Substitutions in a nanobody designed against a bacterial DUF1016 protein

The target was a bacterial DUF1016 domain-containing protein, possibly a single domain of it, and the binder was a nanobody (VHH) of 119 residues. All structures and outcomes described here were computed, and none was measured in an experiment.

Target sequence: MELAKNENNFYAEIGDLLKQARNSAYKAVNTLLVQTYWQIGKRIVEQEMQGKSKANYGDYLITNLSRHLTDTFGKGFSEANLWNMRQFYQTFPEFEQFSTHCVENLSWTNL

Starting nanobody: QVQLVESGGGLVQAGGTLKLSCAASGSDVDFLGMAWYRQAPGKQRELVASINIYGNTYYADSVKGRFTISKDNAENTLYLRMNSLKPEDTAVYYCKAFELSGGRLSPYWGQGTQVTVSS

Computed backbone of the complex, before any changes:
């Protein structure tokens, strides 16, 4: 009885260590991608403002960007993903600039 | 698949307080950028407050100083504490989350909860 309770506490302690490590690794690995997607969203919104006087400019901007990025970089730049980056920027306008304490210069292919 | 369920709306007199909850399932709120939006009748949905995965917060000017956004990891729930409520705060309030998984940035919305502030 006493040993079984001790073992349950031990299992819980190990589980908490692993959860904390997983959470930290997730945030570190995704920092560059989150920052990059926010910046892409920002640039999309800024570009839309520059072309606002042209009929349907915003409608074509994401479609043309998606084609261009897909031709150059491959998968990952669907119109839906680019639209979500735009909305992500608009949802978090006070997004803190990338901190050097977490992740710098990580390869996108290793993330 | 992330699911969001809002609660805590209702009728309150001006100057009153409400606390909205957005219970999340399918992902840990630590991994979600989350926000509150609202939509008054005949108006577009507008951002009220947000909290990113790093804990940085944003508030619209119209609510700054009166509303507080927070997360509770133990309950896996996003909150919006609304103080000093005004009739112009009357709207349906929506919870929104973003999840980054597999290189895809995915948005999720709750169903909304009505807040009505009487004068």

Numbering runs sequentially along each chain, without an antibody scheme, and residues belong to the nanobody unless assigned to the target.

The starting design lay across a largely helical surface. From CDR3, Leu100 rested on target Asn30, Leu33, Val34 and Tyr37, Leu105 on target Tyr37, Asn84, Met85 and Phe88, and Phe98 on target Gln87, Phe88, Thr91 and Phe92. CDR2 covered the target loop from Phe92 to Phe95, while framework Tyr37 and Leu47 met target Thr91. Phe31 of CDR1 lay against target Asn23 and Tyr26. Each variant was compared with the parent sequence, meaning the best design up to that point, which stayed in place unless a variant outranked it.

1. The variant with Y54F and N56S in CDR2 and L100F and P107D in CDR3 ranked far worse. It could not be placed reliably on the target. Y54F removed the hydroxyl from a residue that had hydrogen-bonded to target Thr31, and P107D put a charge where proline had rested on target Asn84. Position 100 also grew bulkier, so no single cause could be assigned.

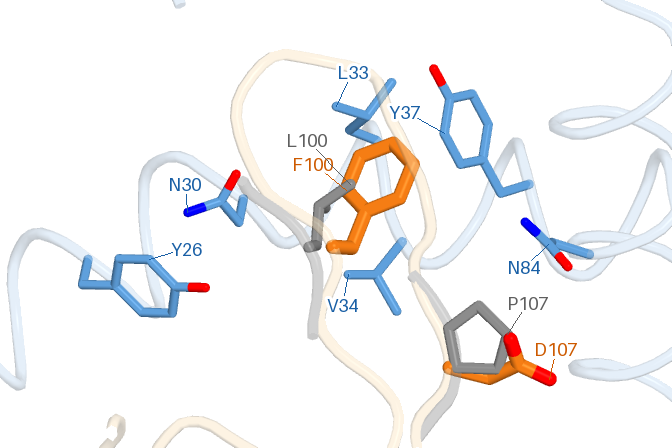
L100F and P107D are overlaid on the parent's pose near target Leu33, Val34, Tyr37 and Asn84, with old side chains gray, new ones orange and target residues blue. Dashes in these pictures mark polar contacts in a single prediction; the text counts only contacts that most of the models share.

2. Together, F98L and P107T in CDR3 were predicted to be severely damaging, and no dependable pose emerged. Phe98 had lain against target Phe88 and Phe92, and Pro107 against target Asn84. Losing the aromatic ring and the rigid proline at once may have loosened this part of the loop.

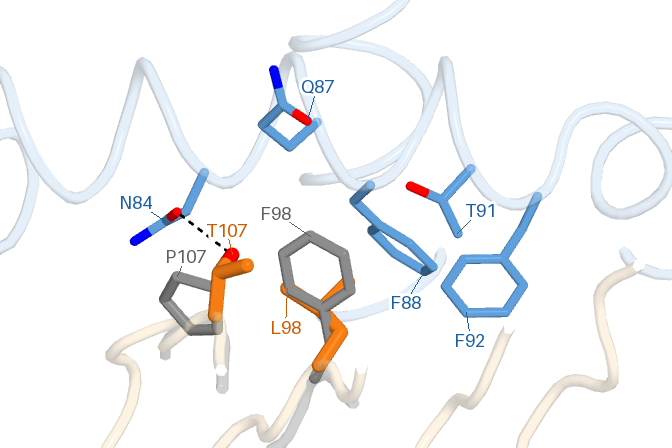
F98L and P107T are shown with target Asn84, Gln87, Phe88, Thr91 and Phe92.

3. F98Y with L100W gave a much poorer predicted binder. Both substitutions enlarged CDR3 side chains that already fitted against the target, one beside target Phe88 and Phe92 and the other beside target Leu33 and Val34. Crowding was plausible, but there was no trustworthy model to show it.

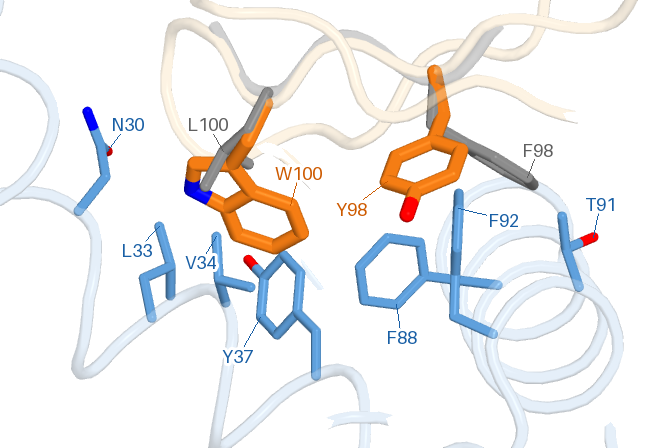
L100W and F98Y are overlaid on the parent's pose beside target Leu33, Val34, Tyr37, Phe88 and Phe92.

4. The pair I51M and L105S was predicted to destabilize the complex greatly, leaving its arrangement uncertain. Ile51 in CDR2 had only grazed target Phe92, whereas Leu105 in CDR3 had packed against target Tyr37, Met85 and Phe88. A small, polar serine would cover little of that hydrophobic surface, making it the likelier cause.

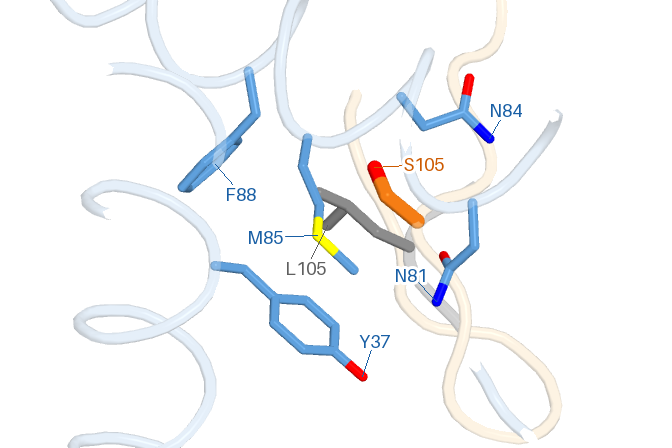
L105S is overlaid on the parent's pose among target Tyr37, Asn81, Asn84, Met85 and Phe88.

5. Combining S50R and N56S in CDR2 with K96T and F98S in CDR3 produced a variant expected to be a far weaker binder. No convincing pose was found. Ser50 had sat close to target Thr91, hydrogen-bonding to its backbone, and may have had no room to become arginine. The neighboring contacts of Phe98 were also at stake, while Asn56 and Lys96 had been marginal.

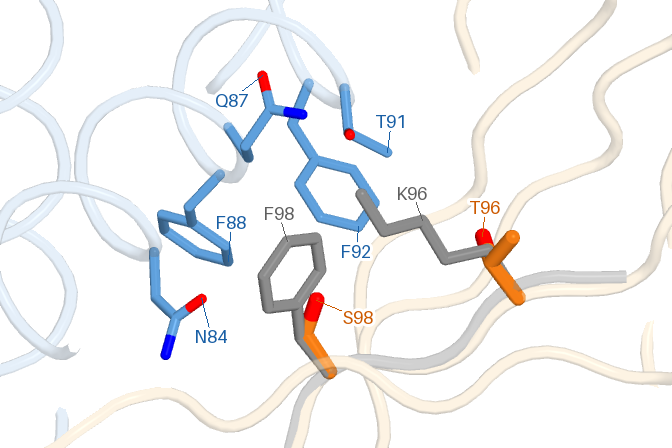
F98S and K96T are overlaid on the parent's pose near target Gln87, Phe88, Thr91 and Phe92.

6. With F31Y in CDR1 and I51F, N56K and Y58K in CDR2, the design ranked worse and lacked a reliable pose. Tyr58 had packed on target Pro93 and Glu94. The new lysines might have complemented that glutamate, but lysine lacks the flat ring that suits a proline surface. The other two substitutions could also have contributed.

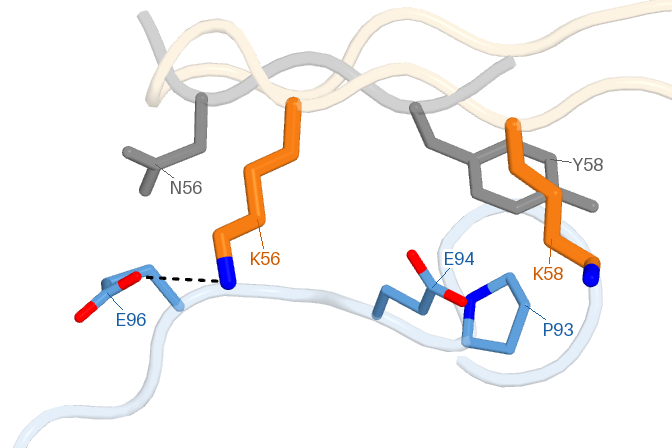
Y58K and N56K are shown with target Pro93, Glu94 and Glu96.

7. N52P and Y54N in CDR2, with G103R and R104L in CDR3, gave a better predicted binder. Pro52 kept the packing on target Phe92 and Phe95, and its nonpolar ring may have suited them better than an amide. Arg103 retained the backbone hydrogen bond to target Tyr37, added one to target Asn81 and packed on target Gly76. Asn54 gave up the tyrosine's bond to target Thr31 and its packing on target Phe95, while position 104 remained peripheral. Phe31 also left target Asn23, and Leu100 lost its backbone bond to target Tyr26. The gain could not be credited to one substitution, and all four passed into the new parent sequence.

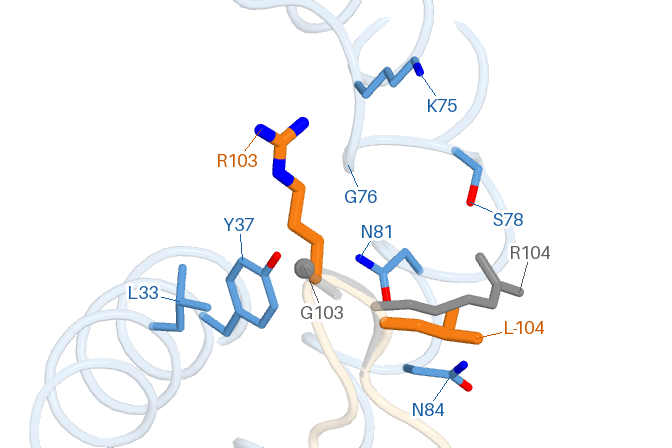
G103R and R104L are shown with target Tyr37, Lys75, Gly76, Ser78 and Asn81.

8. The set P52N, N54F and Y58D in CDR2, plus P107S in CDR3, was predicted to be highly damaging. The binder no longer settled into a credible position. Asp58 replaced a ring that had packed on target Pro93 and Glu94 with a charge that the glutamate could repel. Both prolines were lost too, perhaps making the loops more flexible.

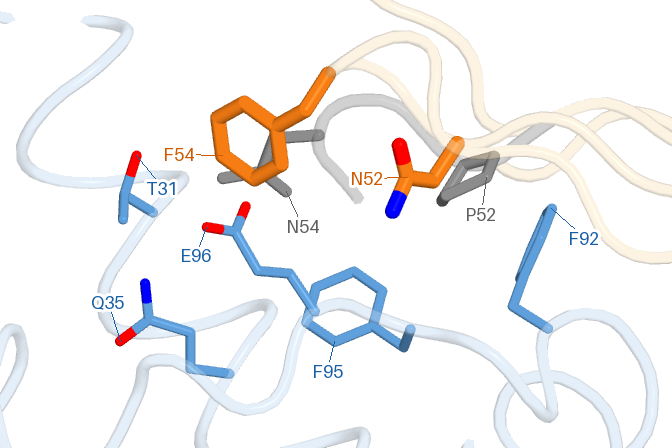
N54F and P52N are overlaid on the parent's pose near target Thr31, Gln35, Phe92, Phe95 and Glu96.

9. A variant carrying G33E and A35Y in CDR1 and F98L and L105V in CDR3 ranked far below the parent sequence, with no reliable pose. Gly33 and Ala35 had just reached target Phe92 and Thr91, respectively, and much larger residues may not have fitted. Valine, although hydrophobic, was probably too short to reproduce the packing of Leu105 on target Met85 and Phe88.

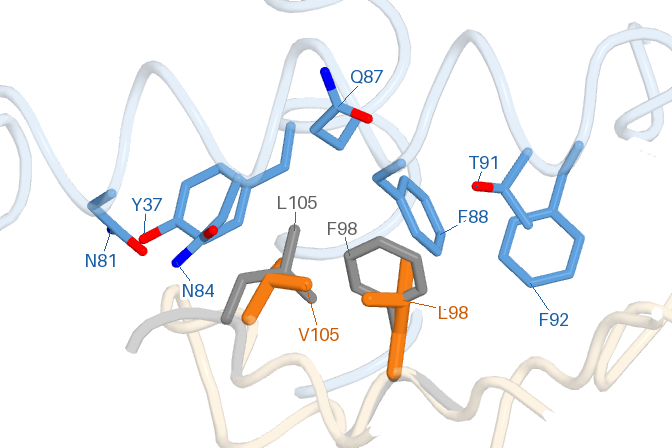
F98L and L105V are overlaid on the parent's pose beside target Tyr37, Asn84, Phe88 and Phe92.

10. G33S in CDR1 and L104R in CDR3 were jointly predicted to be advantageous. Where glycine had scarcely reached target Phe92, Ser33 packed on both target Phe88 and Phe92, apparently filling a small gap. Arg104, the starting residue restored, only brushed target Asn81, as leucine had. Elsewhere, Asn56 gained a hydrogen bond to the backbone of target Glu94, Asn54 packed on target Thr31, and framework Tyr37 packed on target Thr91. The contacts pointed to the serine without isolating its effect. This variant became the parent sequence.

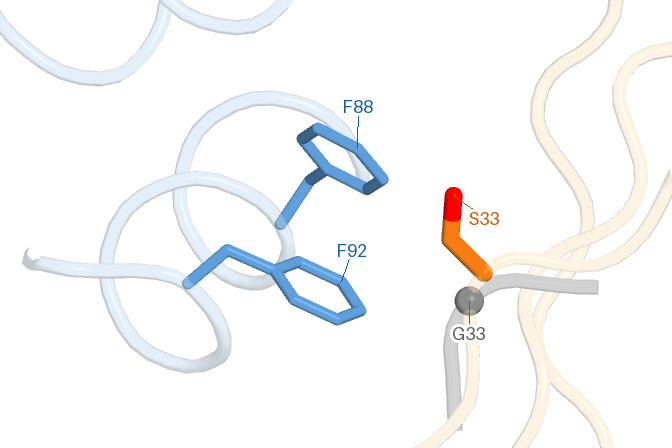
G33S is shown with target Phe88 and Phe92.

11. The CDR3 substitutions F98N and L105W were predicted to destabilize the complex severely, and the pose became uncertain. Asparagine brought a polar group to where Phe98 had met target Phe88 and Phe92. Tryptophan may have been too large for the space Leu105 had occupied between target Tyr37 and Met85.

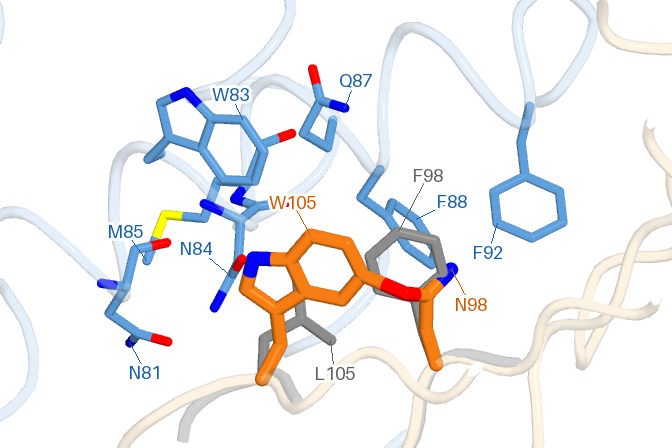
L105W and F98N are overlaid on the parent's pose near target Trp83, Asn84, Met85, Phe88 and Phe92.

12. A35S in CDR1 with G55K in CDR2 made a much poorer predicted binder. The old residues had only skimmed target Thr91 and Phe95. Ser35 now hydrogen-bonded to target Glu94 and Lys55 packed on the target's Phe98, but the nanobody had adopted a different pose. These contacts therefore belonged to another arrangement and were not additions to the parent's interface.

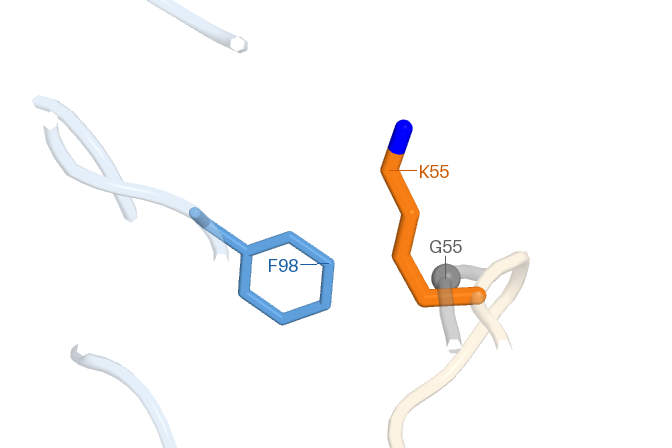
G55K is shown beside the target's Phe98, with the parent binder overlaid on the new pose.

13. I51L and N56E in CDR2, together with L100F and P107F in CDR3, ranked far worse. Glu56 lost the asparagine's backbone-directed hydrogen bonds to target Glu94 and Phe95, possibly through repulsion from Glu94. Phe100 exchanged packing on target Asn30 for target Phe88 and made a backbone bond to target Tyr26, while Ser33 lost contact with target Phe88. Leu51 stayed marginal. Phe107 reached target Gln87 and Lys96 bonded to target Gln87 and Thr91, but these gains did not compensate.

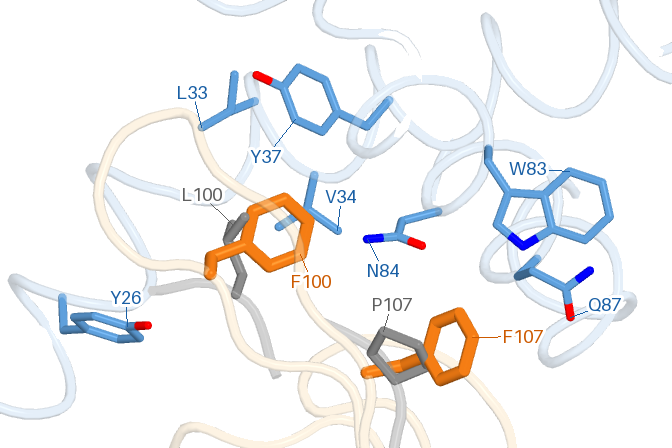
L100F and P107F are shown with target Tyr26, Leu33, Val34, Tyr37, Asn84 and Gln87.

14. The variant with F31Q in CDR1, G55I and Y58N in CDR2, and R103I in CDR3 was expected to be a weaker binder. Gln31 lost the ring's packing on target Tyr26 and Lys27, and Asn58 no longer covered target Pro93. Ile103 kept both backbone hydrogen bonds but could not supply the one the parent's arginine had made to the backbone of target Lys75. Ile55 gained packing on the target loop, yet Ser50 shifted from target Thr91 to Glu94, suggesting that CDR2 had been displaced.

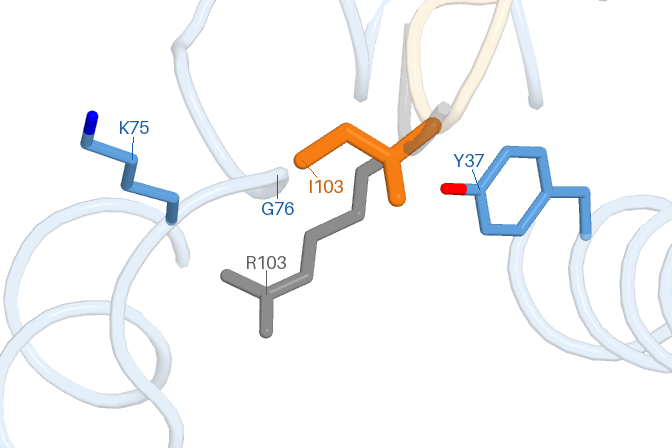
R103I is shown with target Tyr37, Lys75 and Gly76.

15. F98A and P107F in CDR3 were predicted to be tolerated, ranking about level with the parent sequence. Ala98 retained packing only on target Phe88, while Phe107 extended beyond target Asn84 to Gln87 and Phe88. The new ring may have partly replaced the old one, so phenylalanine at position 98 was not indispensable. In CDR2, Ile53 gained contact with target Val34 and Asn54 moved from target Thr31 to Phe95, while packing on target Thr91 diminished. The parent sequence was retained.

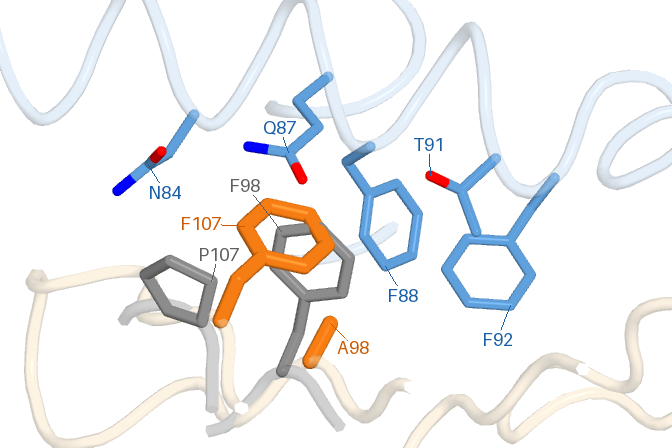
F98A and P107F are shown with target Asn84, Gln87, Phe88, Thr91 and Phe92.

16. Introducing S33P in CDR1, N54Y and G55D in CDR2, and L100F in CDR3 gave a poorer predicted binder. Pro33 preserved the serine's contacts, and Tyr54 traded packing on target Thr31 for a bond to the backbone of target Lys27. Asp55 made no lasting contact, and Asn56 lost its packing on target Glu94. Phe100 again left target Asn30 for Phe88. These modest shifts did not clearly explain the decline.

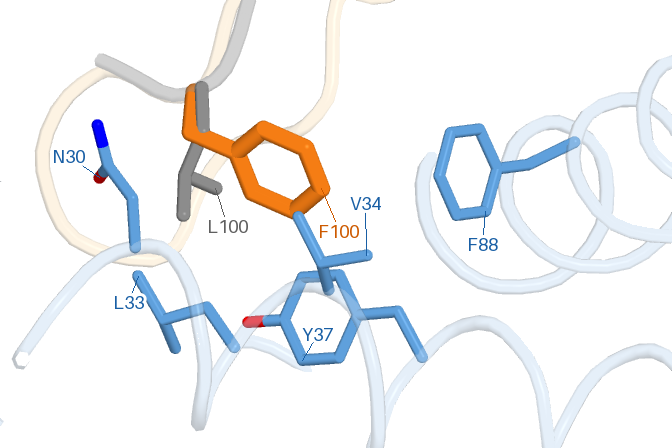
L100F is shown with target Asn30, Leu33, Val34, Tyr37 and Phe88.

17. A35L in CDR1 and L105A in CDR3 were predicted to be very damaging, and no dependable pose resulted. Alanine would leave most of the hydrophobic space beside target Tyr37, Met85 and Phe88 unfilled. Leucine at position 35 may also have crowded the surface facing target Thr91.

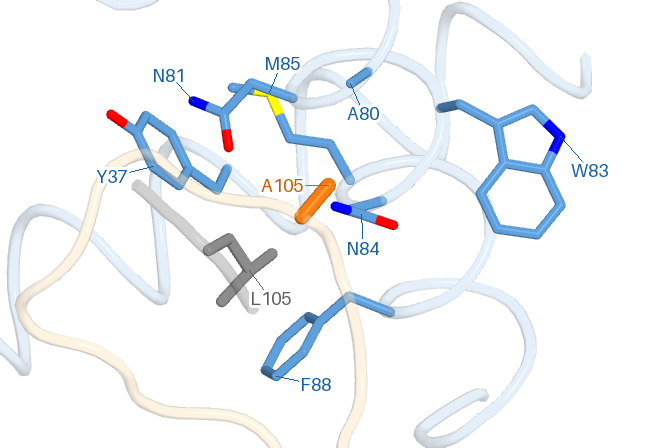
L105A is overlaid on the parent's pose among target Tyr37, Asn81, Asn84, Met85 and Phe88.

18. S50V in CDR2 with L105N in CDR3 ranked far worse, and the complex could not be modelled with confidence. Valine lacked the hydroxyl of Ser50, which had hydrogen-bonded to the backbone of target Thr91. Asparagine resembled leucine in size, but its amide was probably a poor match for target Met85 and Phe88.

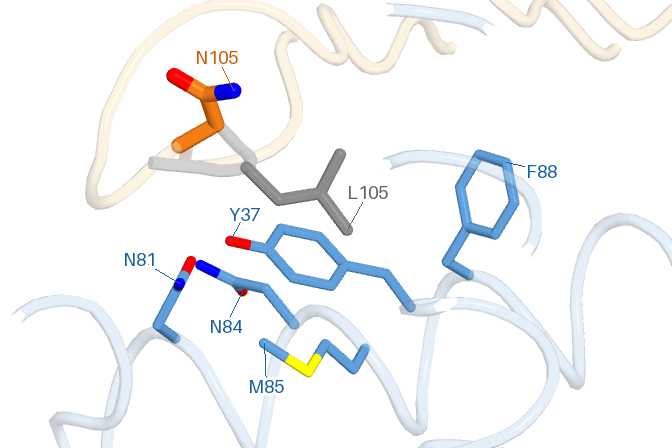
L105N is overlaid on the parent's pose beside target Tyr37, Asn81, Asn84, Met85 and Phe88.

The best design overall was variant 10, which carried G33S, N52P, Y54N and G103R relative to the start. It ranked far better than the starting design, although its predicted interface was only moderately confident.

Final nanobody: QVQLVESGGGLVQAGGTLKLSCAASGSDVDFLSMAWYRQAPGKQRELVASIPINGNTYYADSVKGRFTISKDNAENTLYLRMNSLKPEDTAVYYCKAFELSGRRLSPYWGQGTQVTVSS

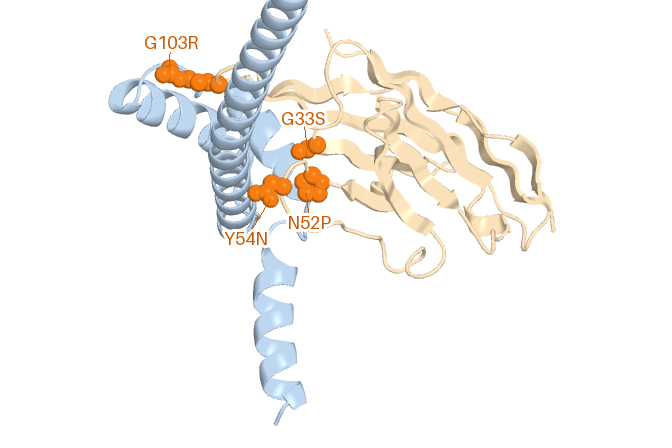
The whole final complex is shown with the target pale blue, the binder pale orange and the side chains that differ from the start as orange spheres.

The predictions favored a binder that covered the target's hydrophobic helical surface with closely fitting side chains. Leucine at 105, against target Tyr37, Met85 and Phe88, had the most consistent support: smaller, larger and polar replacements all accompanied loss of a reliable pose, though none was tested alone. Leucine was also preferred over aromatic residues at 100, beside target Leu33 and Val34. A ring near target Gln87 and Phe88 appeared useful, supplied by Phe98 or, with alanine there, by Phe107.

Around target Thr91 and Phe92, the predictions favored compact residues, namely Ser33, Ala35, Ser50 and Pro52, supported by framework Tyr37 and Leu47. At the edges, they favored aromatic Phe31 on target Tyr26, aromatic Tyr58 on target Pro93, neutral Asn56 bonding to the target loop's backbone, and Arg103 reaching target Lys75 and Gly76. The changes to avoid, as inferred from variants with several substitutions each, were bulk at 35 and 50, replacement of Gly55 or Leu105, and acidic residues facing target Glu94.